# Designing a Minibinder Against an Acidic Leucine-Rich Nuclear Phosphoprotein

The surface covered by this binder is a short strand and its flanking loops near the N-terminus of the target, an acidic leucine-rich nuclear phosphoprotein 32 family member from Euteleostomi. The structures and binding effects described here, however plausible, are computed rather than measured.

Target sequence: AEFVNLEFLSLINVGLISVSNLPKLPKLKKLELSDNRICGGLDMLAEKLPNLTHLNLSGNKLKDISTLEPLKKLECLKSLDLFNCEVTNLNDYRESVFKLLPQLTYLDGYDREDREAPDSDAEVDGVDEEEDDEGESGS

Starting 66-residue minibinder: DNYYVEITGDSSSSLDRLTIKDGKLILVLDDGEFEIDASEDADEPLNYYFETDNDQVVYARVIRLN

Structure prediction before any mutation:
């Protein structure tokens, strides 16, 4: 069973609705699920992927903080991406997610103090936000 | 023996299930099944292109992380 040892799995834009239809992958560290149709049912992730450290759910159909509650069981989860999900539009979104998931270090590429994740923890995308490096004029 | 699998579809793709059976990764779409078998000993990525009769397209890349 060679694939049971997968450490990274990417399923981008494949129309996936449910994570319950994924196999058990006890060694999986990174799961990329961008641009699918997932709206909840995340409870099976902890059973199937107990060692997951990075989860990208960007571009899915997640609307409420409560749908993220099962992610509490992913005790190794370090990084979560939810870009372009409706849930990111809620008031106090970042505060609510970090309160719900105290194990989490990075949400959407940034920690609780708005510091950007290192390249090793932000491998999911290569998109850099433009940052004004020279916005300071001598005072 | 560590693997890195990327599967990318298009706007028409509808993956129902991903399973492991007899050492193969099985992609079950709503109108077809495709198998990925990485039993060959190769240092280079394996690339797969799958297309169903209803124009669902899936590209898969398998990399051994030895």
């Amino acid at each position: 069973a060679e694939f049971v040892n997968l450490e990274f799995l990417s399923l981008i834009n494949v129309g996936l609705i449910s994570v319950s239809n994924l196999p058990k992958l006890p060694k999986l560290k990174k799961l990329e699920l961008s641009d699918n149709r997932i709206c909840g049912g995340l409870d099976m992730l902890a059973e199937k992927l107990p060692n997951l450290t990075h989860l990208n759910l960007s571009g899915n159909k997640l609307k409420d903080i409560s749908t993220l509650e099962p992610l509490k069981k992913l005790e190794c989860l370090k990084s979560l991406d939810l870009f372009n999900c409706e849930v990111t539009n809620l008031n106090d979104y970042r505060e609510s997610v970090f309160k719900l998931l105290p194990q989490l270090t990075y949400l959407d590429g940034y920690d609780r103090e708005d510091r950007e994740a290192p390249d090793s923890d932000a491998e999911v995308d290569g998109v850099d936000e433009e940052e004004d490096d020279e916005g300071e004029s001598g005072s | 023996d560590n693997y890195y699998v990327e599967i990318t579809g298009d706007s028409s793709s509808s993956l129902d299930r991903l399973t492991i059976k007899d050492g193969k990764l099985i992609l079950v779409l709503d109108d077809g099944e495709f198998e990925i078998d990485a039993s060959e000993d190769a240092d280079e990525p394996l690339n797969y292109y799958f297309e169903t009769d209803n124009d669902q397209v899936v590209y898969a890349r398998v990399i051994r992380l030895n």

The binder's first strand pairs with the target's backbone from E7 to N13. On its second strand, L18 rests against target L9, L11, L22 and P23, while I20 meets target F3, V4 and P23. Each trial changes the baseline, meaning the best design so far, and is compared with it.

## Trial 1: S14Q and L18R

The S14Q/L18R mutant looks, in prediction, like a large step backward. Binder S14 only grazes target V14 and G15, whereas L18 lies among nonpolar side chains. The variant has no reliable bound arrangement. Burying arginine's charge is a likely cause, though the two changes are not separated.

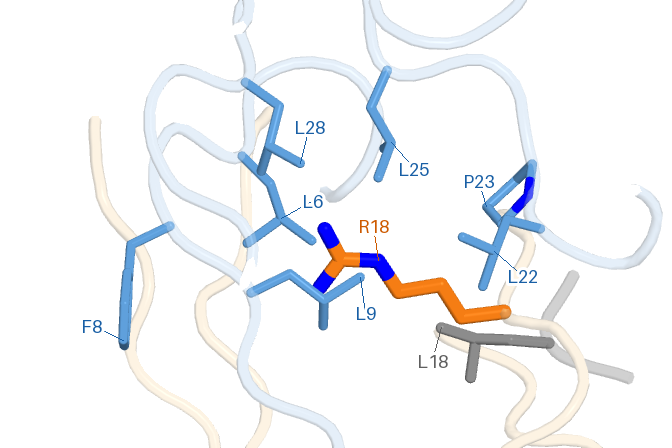
L18R overlaid on the baseline pose, with the old side chain gray, the new one orange, and target residues including L9, L22 and P23 blue. These views use one predicted model apiece and draw its polar contacts as dashes; the text follows the consensus of the predictions, so the two can differ.

## Trial 2: D1N and V62F

Modelled with the target, the D1N/V62F variant seems a much weaker binder. Binder residue 1 remains peripheral. On strand 6, F62 presses against target F3, which valine only brushes. Binder L65 gains contact with target F8, but binder Y3 loses hydrogen bonds to target E2 and E7. The larger ring may crowd the interface.

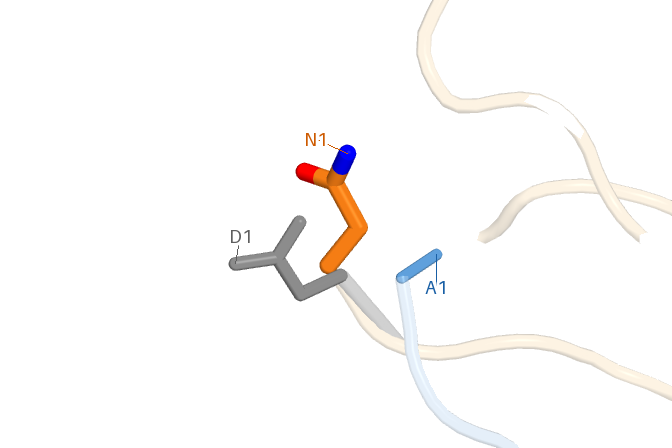
D1N near target A1, with the old binder overlaid on the new pose.

## Trial 3: E6S and E40D

If the binder takes on E6S and E40D, its predicted engagement is preserved. Shortening residue 6 on strand 1 reduces contact with target S10, and loop residue 40 has no steady partner either way. Binder Y3 loses the same hydrogen bonds as in trial 2, so their loss alone probably does not explain that setback.

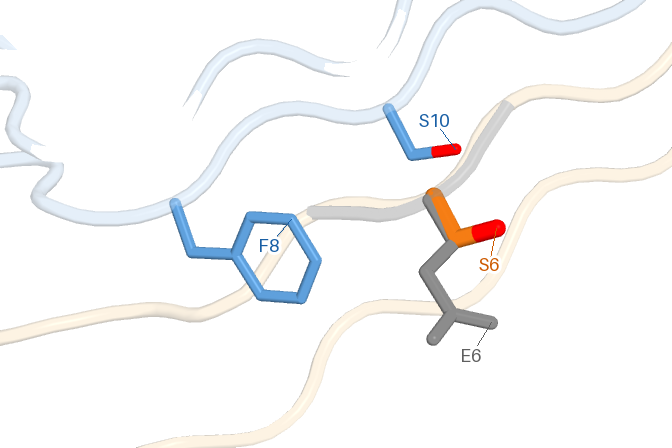
E6S beside target F8 and S10.

## Trial 4: L15I and R17E

The L15I/R17E pair is predicted to reduce affinity. Binder loop residue 15 keeps its backbone hydrogen bond and packing with target V14, and residue 17 still touches target N21. However, binder Y3 loses target L6, and binder S13 loses target V14. Altered branching or added negative charge near an acidic target could be responsible.

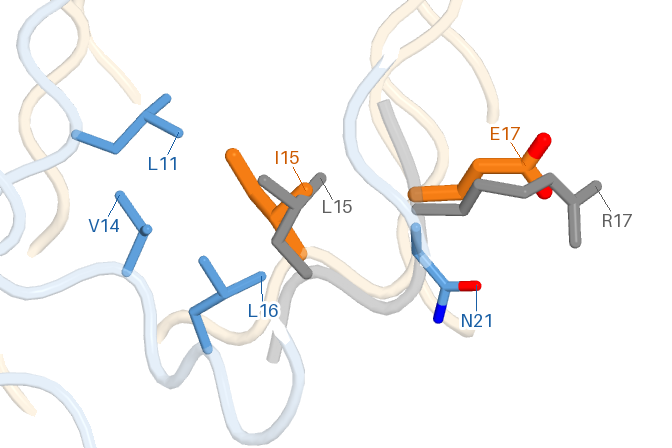
L15I and R17E with target L11, V14, L16 and N21.

## Trial 5: Y4T and L25E

After Y4T and L25E, the binder is expected to hold far more loosely than the baseline. In the baseline, binder Y4 lies against target F8, and binder L25, on strand 3, against target F3. The variant cannot be placed with confidence. Removing a ring and charging a nonpolar position could each undermine packing.

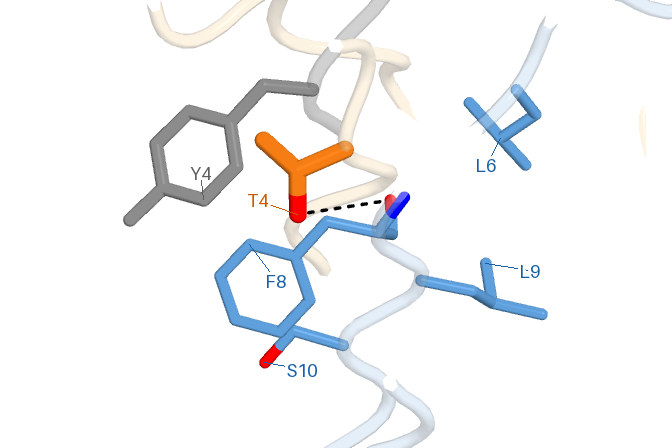
Y4T with target L6, F8, L9 and S10.

## Trial 6: D1F and D10Y

The D1F/D10Y mutant looks like a wash in prediction. Both loop positions stay marginal, with F1 grazing target E2 and Y10 grazing target N13, while binder S13 loses contact with target V14. Aromatic rings apparently add little without a surface to settle against.

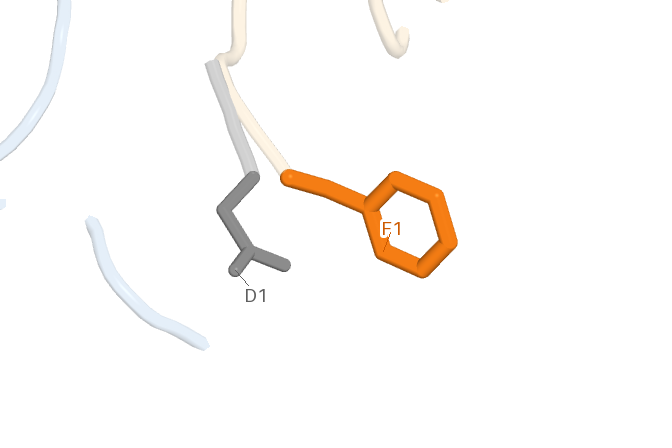
D1F, with no target residue near enough to draw.

## Trial 7: A38P and V58L

Modelled in complex, the A38P/V58L variant seems a stronger binder. Loop residue P38 retains alanine's contact with target F3 and adds target A1. On strand 6, L58 reaches target V14, whereas valine has no steady partner. Added nonpolar contact from either change may outweigh the lost backbone bond between binder Y3 and target E7. Both changes enter the baseline.

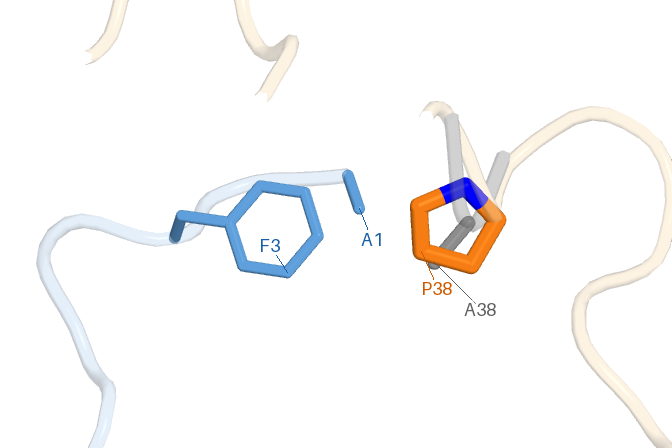
A38P beside target A1 and F3, with the old binder overlaid on the new pose.

## Trial 8: N2M and L65M

With N2M and L65M, engagement is predicted to be impaired. Binder loop residue 2 keeps target E7 and adds target N5 and K27, while residue 65 still lacks a steady partner. Binder D1 and Y3 also gain backbone hydrogen bonds. These gains do not explain the decline.

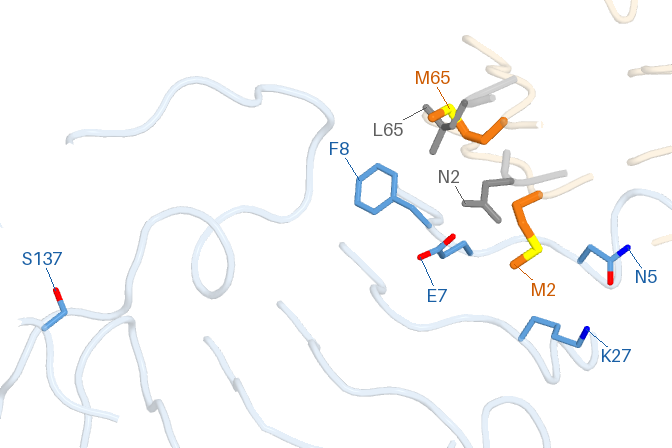
N2M and L65M with target N5, E7, F8 and K27.

## Trial 9: E6K and S39A

The E6K/S39A pair is computed to be affinity-neutral. Lysine leans on target S10 as glutamate does, and binder loop residue 39 forms no lasting contact. Together with trial 3, this suggests that charge matters little at binder position 6.

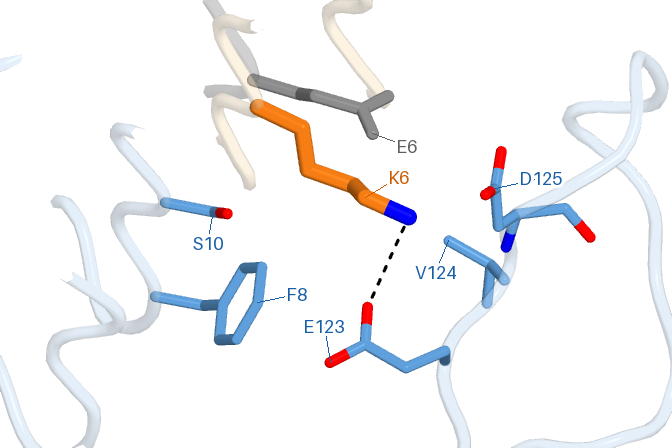
E6K with target F8, S10, E123 and D125.

## Trial 10: L15T and G23W

After L15T and G23W, the predicted hold is far looser than the baseline's. Binder loop residues L15 and G23 make backbone hydrogen bonds to target V14 and A1, respectively, but the variant yields no dependable complex. Threonine offers less nonpolar surface, and tryptophan may not fit a turn suited to glycine. Either could be responsible.

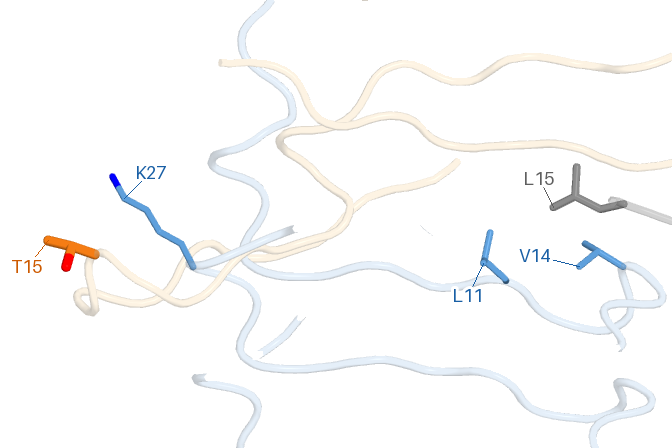
L15T overlaid on the baseline pose, with target L11, V14 and K27.

## Trial 11: I20M and I36K

The I20M/I36K mutant looks like a major predicted setback. Binder M20 keeps target F3 and P23 but trades target V4 for target L6 and L25, and binder L18 loses its backbone bond to target N21. On strand 4, K36 gives up isoleucine's faint contact with target F3. Methionine's shape or lysine's charge may disturb this nonpolar region.

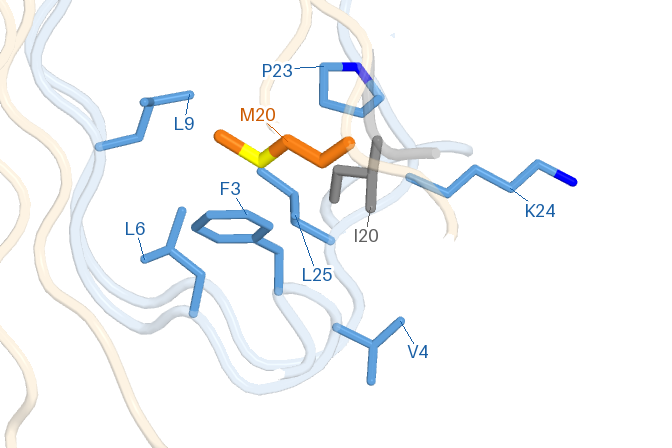
I20M among target F3, V4, L6, P23 and L25.

## Trial 12: N2S and L18I

In the modelled complex, the N2S/L18I variant seems no different as a binder. Binder S2 adds a hydrogen bond to target E7. I18 keeps target L11 and P23 but loses L9 and L22, and binder residues 16 and 18 lose their hydrogen bonds to target N21. Position 18 apparently tolerates another aliphatic residue, although serine may compensate.

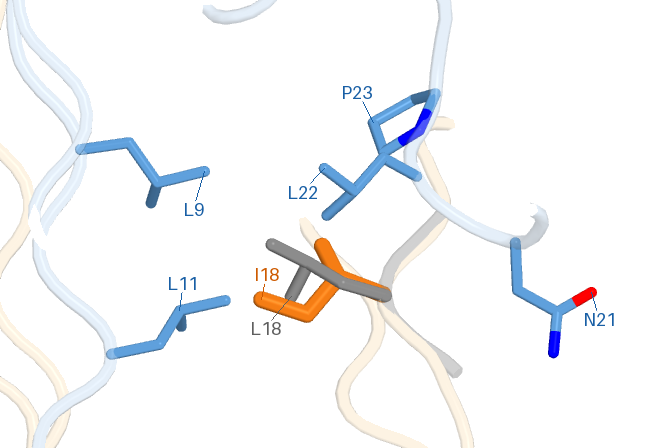
L18I with target L9, L11, N21, L22 and P23.

## Trial 13: I7N and R61N

If the binder takes on I7N and R61N, its predicted engagement is severely impaired. Binder I7 pairs with the backbone of target S10 and I12 and covers target L11, while R61, on strand 6, has no steady partner. No trustworthy pose emerges for the variant. A polar amide probably suits target L11 poorly, though R61N could affect folding.

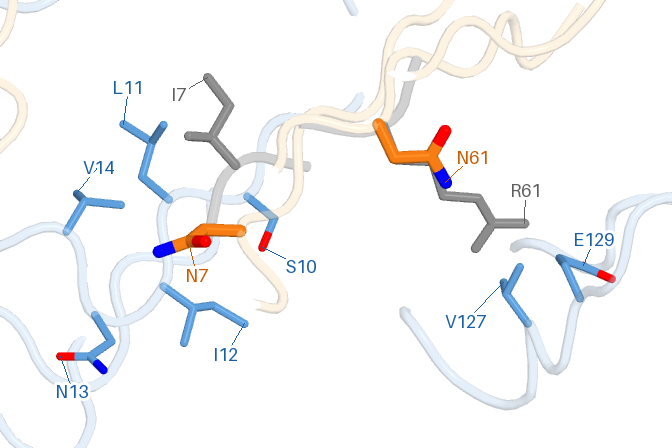
I7N and R61N overlaid on the baseline pose, with target residues including S10, L11 and I12.

## Trial 14: D10N and S13T

The D10N/S13T pair is predicted to leave affinity about the same. Binder residue 10 still only brushes target N13, and T13 meets target V14 as serine does. These conservative loop changes preserve the contacts, and neither is kept at this step.

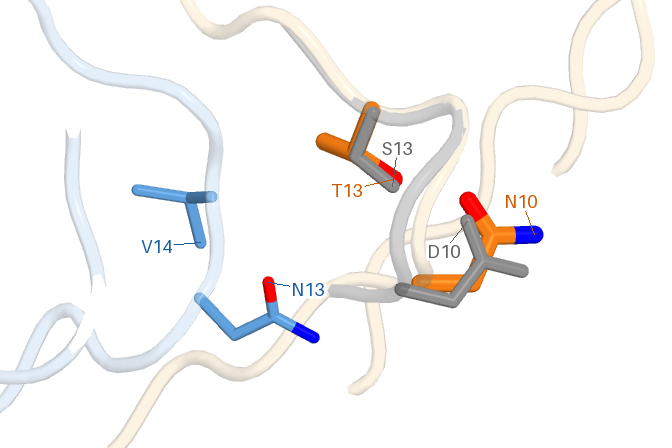
S13T and D10N beside target N13 and V14.

## Trial 15: V5I and L18K

After V5I and L18K, the binder is expected to grip far more loosely than the baseline. Binder V5 sits in the paired strand against target F3, L6 and L9, and binder L18 also touches target L9. The variant's placement is unresolved. As in trial 1, charge at position 18 is suspect, but extra bulk at position 5 may contribute.

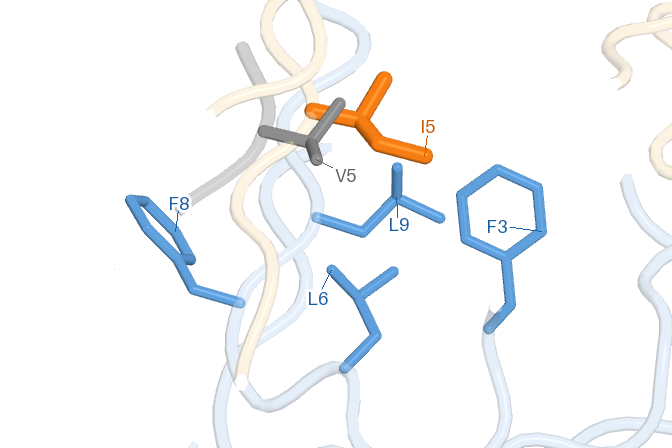
V5I among target F3, L6, F8 and L9.

## Trial 16: L18E and D37V

The L18E/D37V mutant looks like a large step backward in predicted binding. Binder E18 retains only target L11, losing L9, L22, P23 and the backbone bond to N21. Binder loop residue 37 merely shifts its faint contact from target A1 to F3. Both charges at position 18 now accompany large losses, suggesting that the site needs a nonpolar residue.

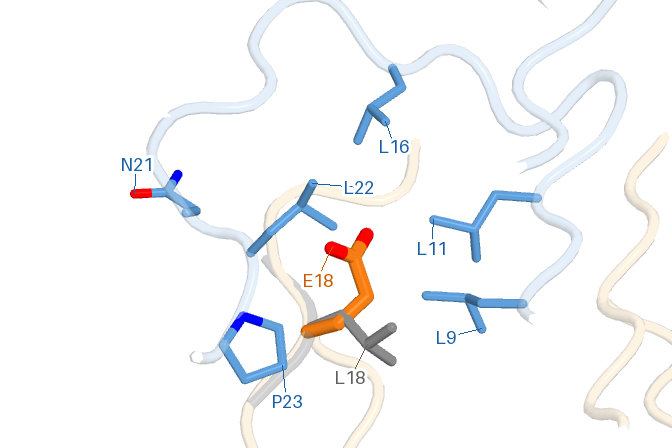
L18E with target L9, L11, N21, L22 and P23.

## Trial 17: Y4R and D10N

Modelled with the target, the Y4R/D10N variant seems a stronger binder. On strand 1, R4 lies against target F8 as tyrosine does, and binder N10 still grazes target N13, so the contacts do not explain the gain. Arginine can interact favorably with aromatic rings and acidic proteins. Trial 14 hints that D10N contributes little, but no variant isolates Y4R. Both changes enter the baseline.

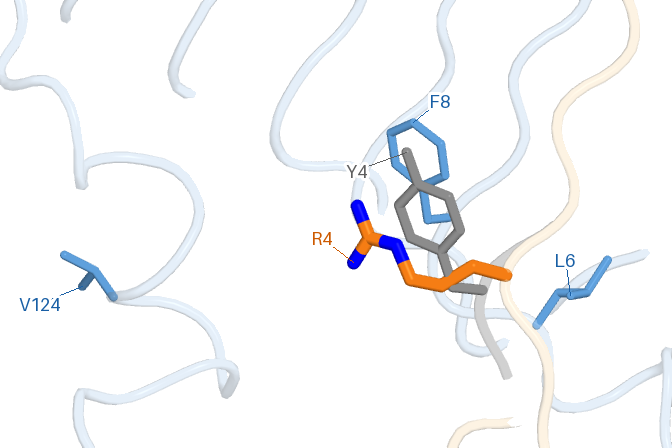
Y4R with target L6, F8 and V124.

## Trial 18: Y3I and L15I

With Y3I and L15I, engagement is expected to weaken. On strand 1, residue 3 trades target A1 and F3 for E2, L6 and a backbone bond to E7. Binder I15 keeps target V14, and binder R64 gains a salt bridge to target E2. However, binder S13 stops packing against target V14, and binder L18 loses target L9 and L22. Lost packing may outweigh the new polar contacts.

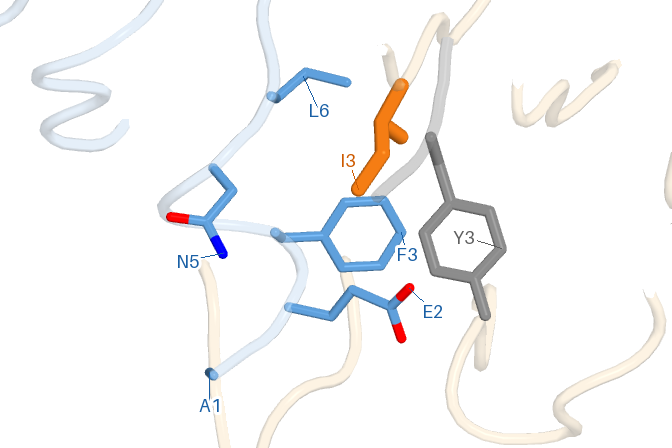
Y3I with target A1, E2, F3 and L6.

## Trial 19: L15F and I20E

The L15F/I20E pair is predicted to reduce affinity sharply. Binder F15 keeps target V14 and adds L11, but binder E20 loses target V4 and P23. The binder shifts, gaining backbone bonds near its N-terminus while its Y3 and V5 lose target F3. A carboxylate in this nonpolar patch is a plausible cause, although the bulkier F15 could also displace the binder.

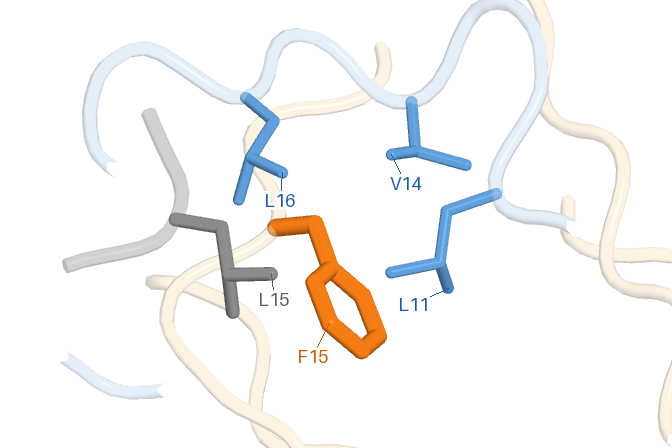
L15F beside target L11, V14 and L16.

## The final design: Y4R, D10N, A38P and V58L

The best design carries the changes from trials 7 and 17 and is predicted to bind better than the start.

Final sequence: DNYRVEITGNSSSSLDRLTIKDGKLILVLDDGEFEIDPSEDADEPLNYYFETDNDQVLYARVIRLN

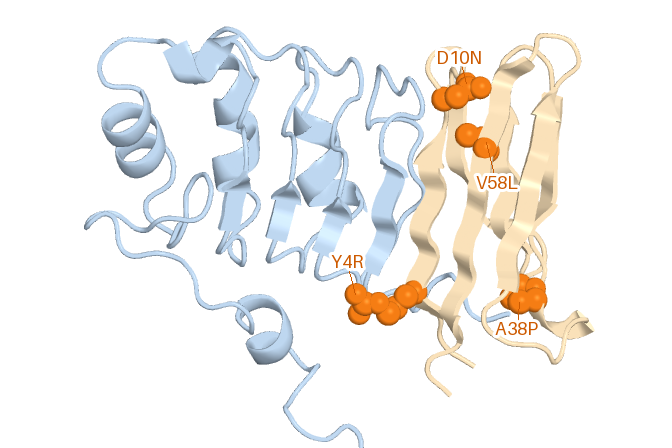
The final complex, with the target pale blue, the binder pale orange, and the Y4R, D10N, A38P and V58L side chains as orange spheres.

## What this target wants from a binder

The predictions favor backbone pairing through binder V5, I7 and G9, supported by nonpolar side chains. They favor leucine or isoleucine at binder position 18, against target L11 and P23. Binder Y3, V5, I20, L25 and P38 surround target F3, while binder L15 and L58 cover target V14 and binder R4 meets target F8. Binder positions 6 and 10 appear permissive.

The predictions disfavor charge at binder positions 18, 20 and 25, a polar residue at 7, replacement of L15, and bulky rings at 23 or 62. Because the changes come in pairs, each of these preferences remains an inference. Overall, the favored designs keep the strand paired and extend nonpolar contact around target F3 and V14.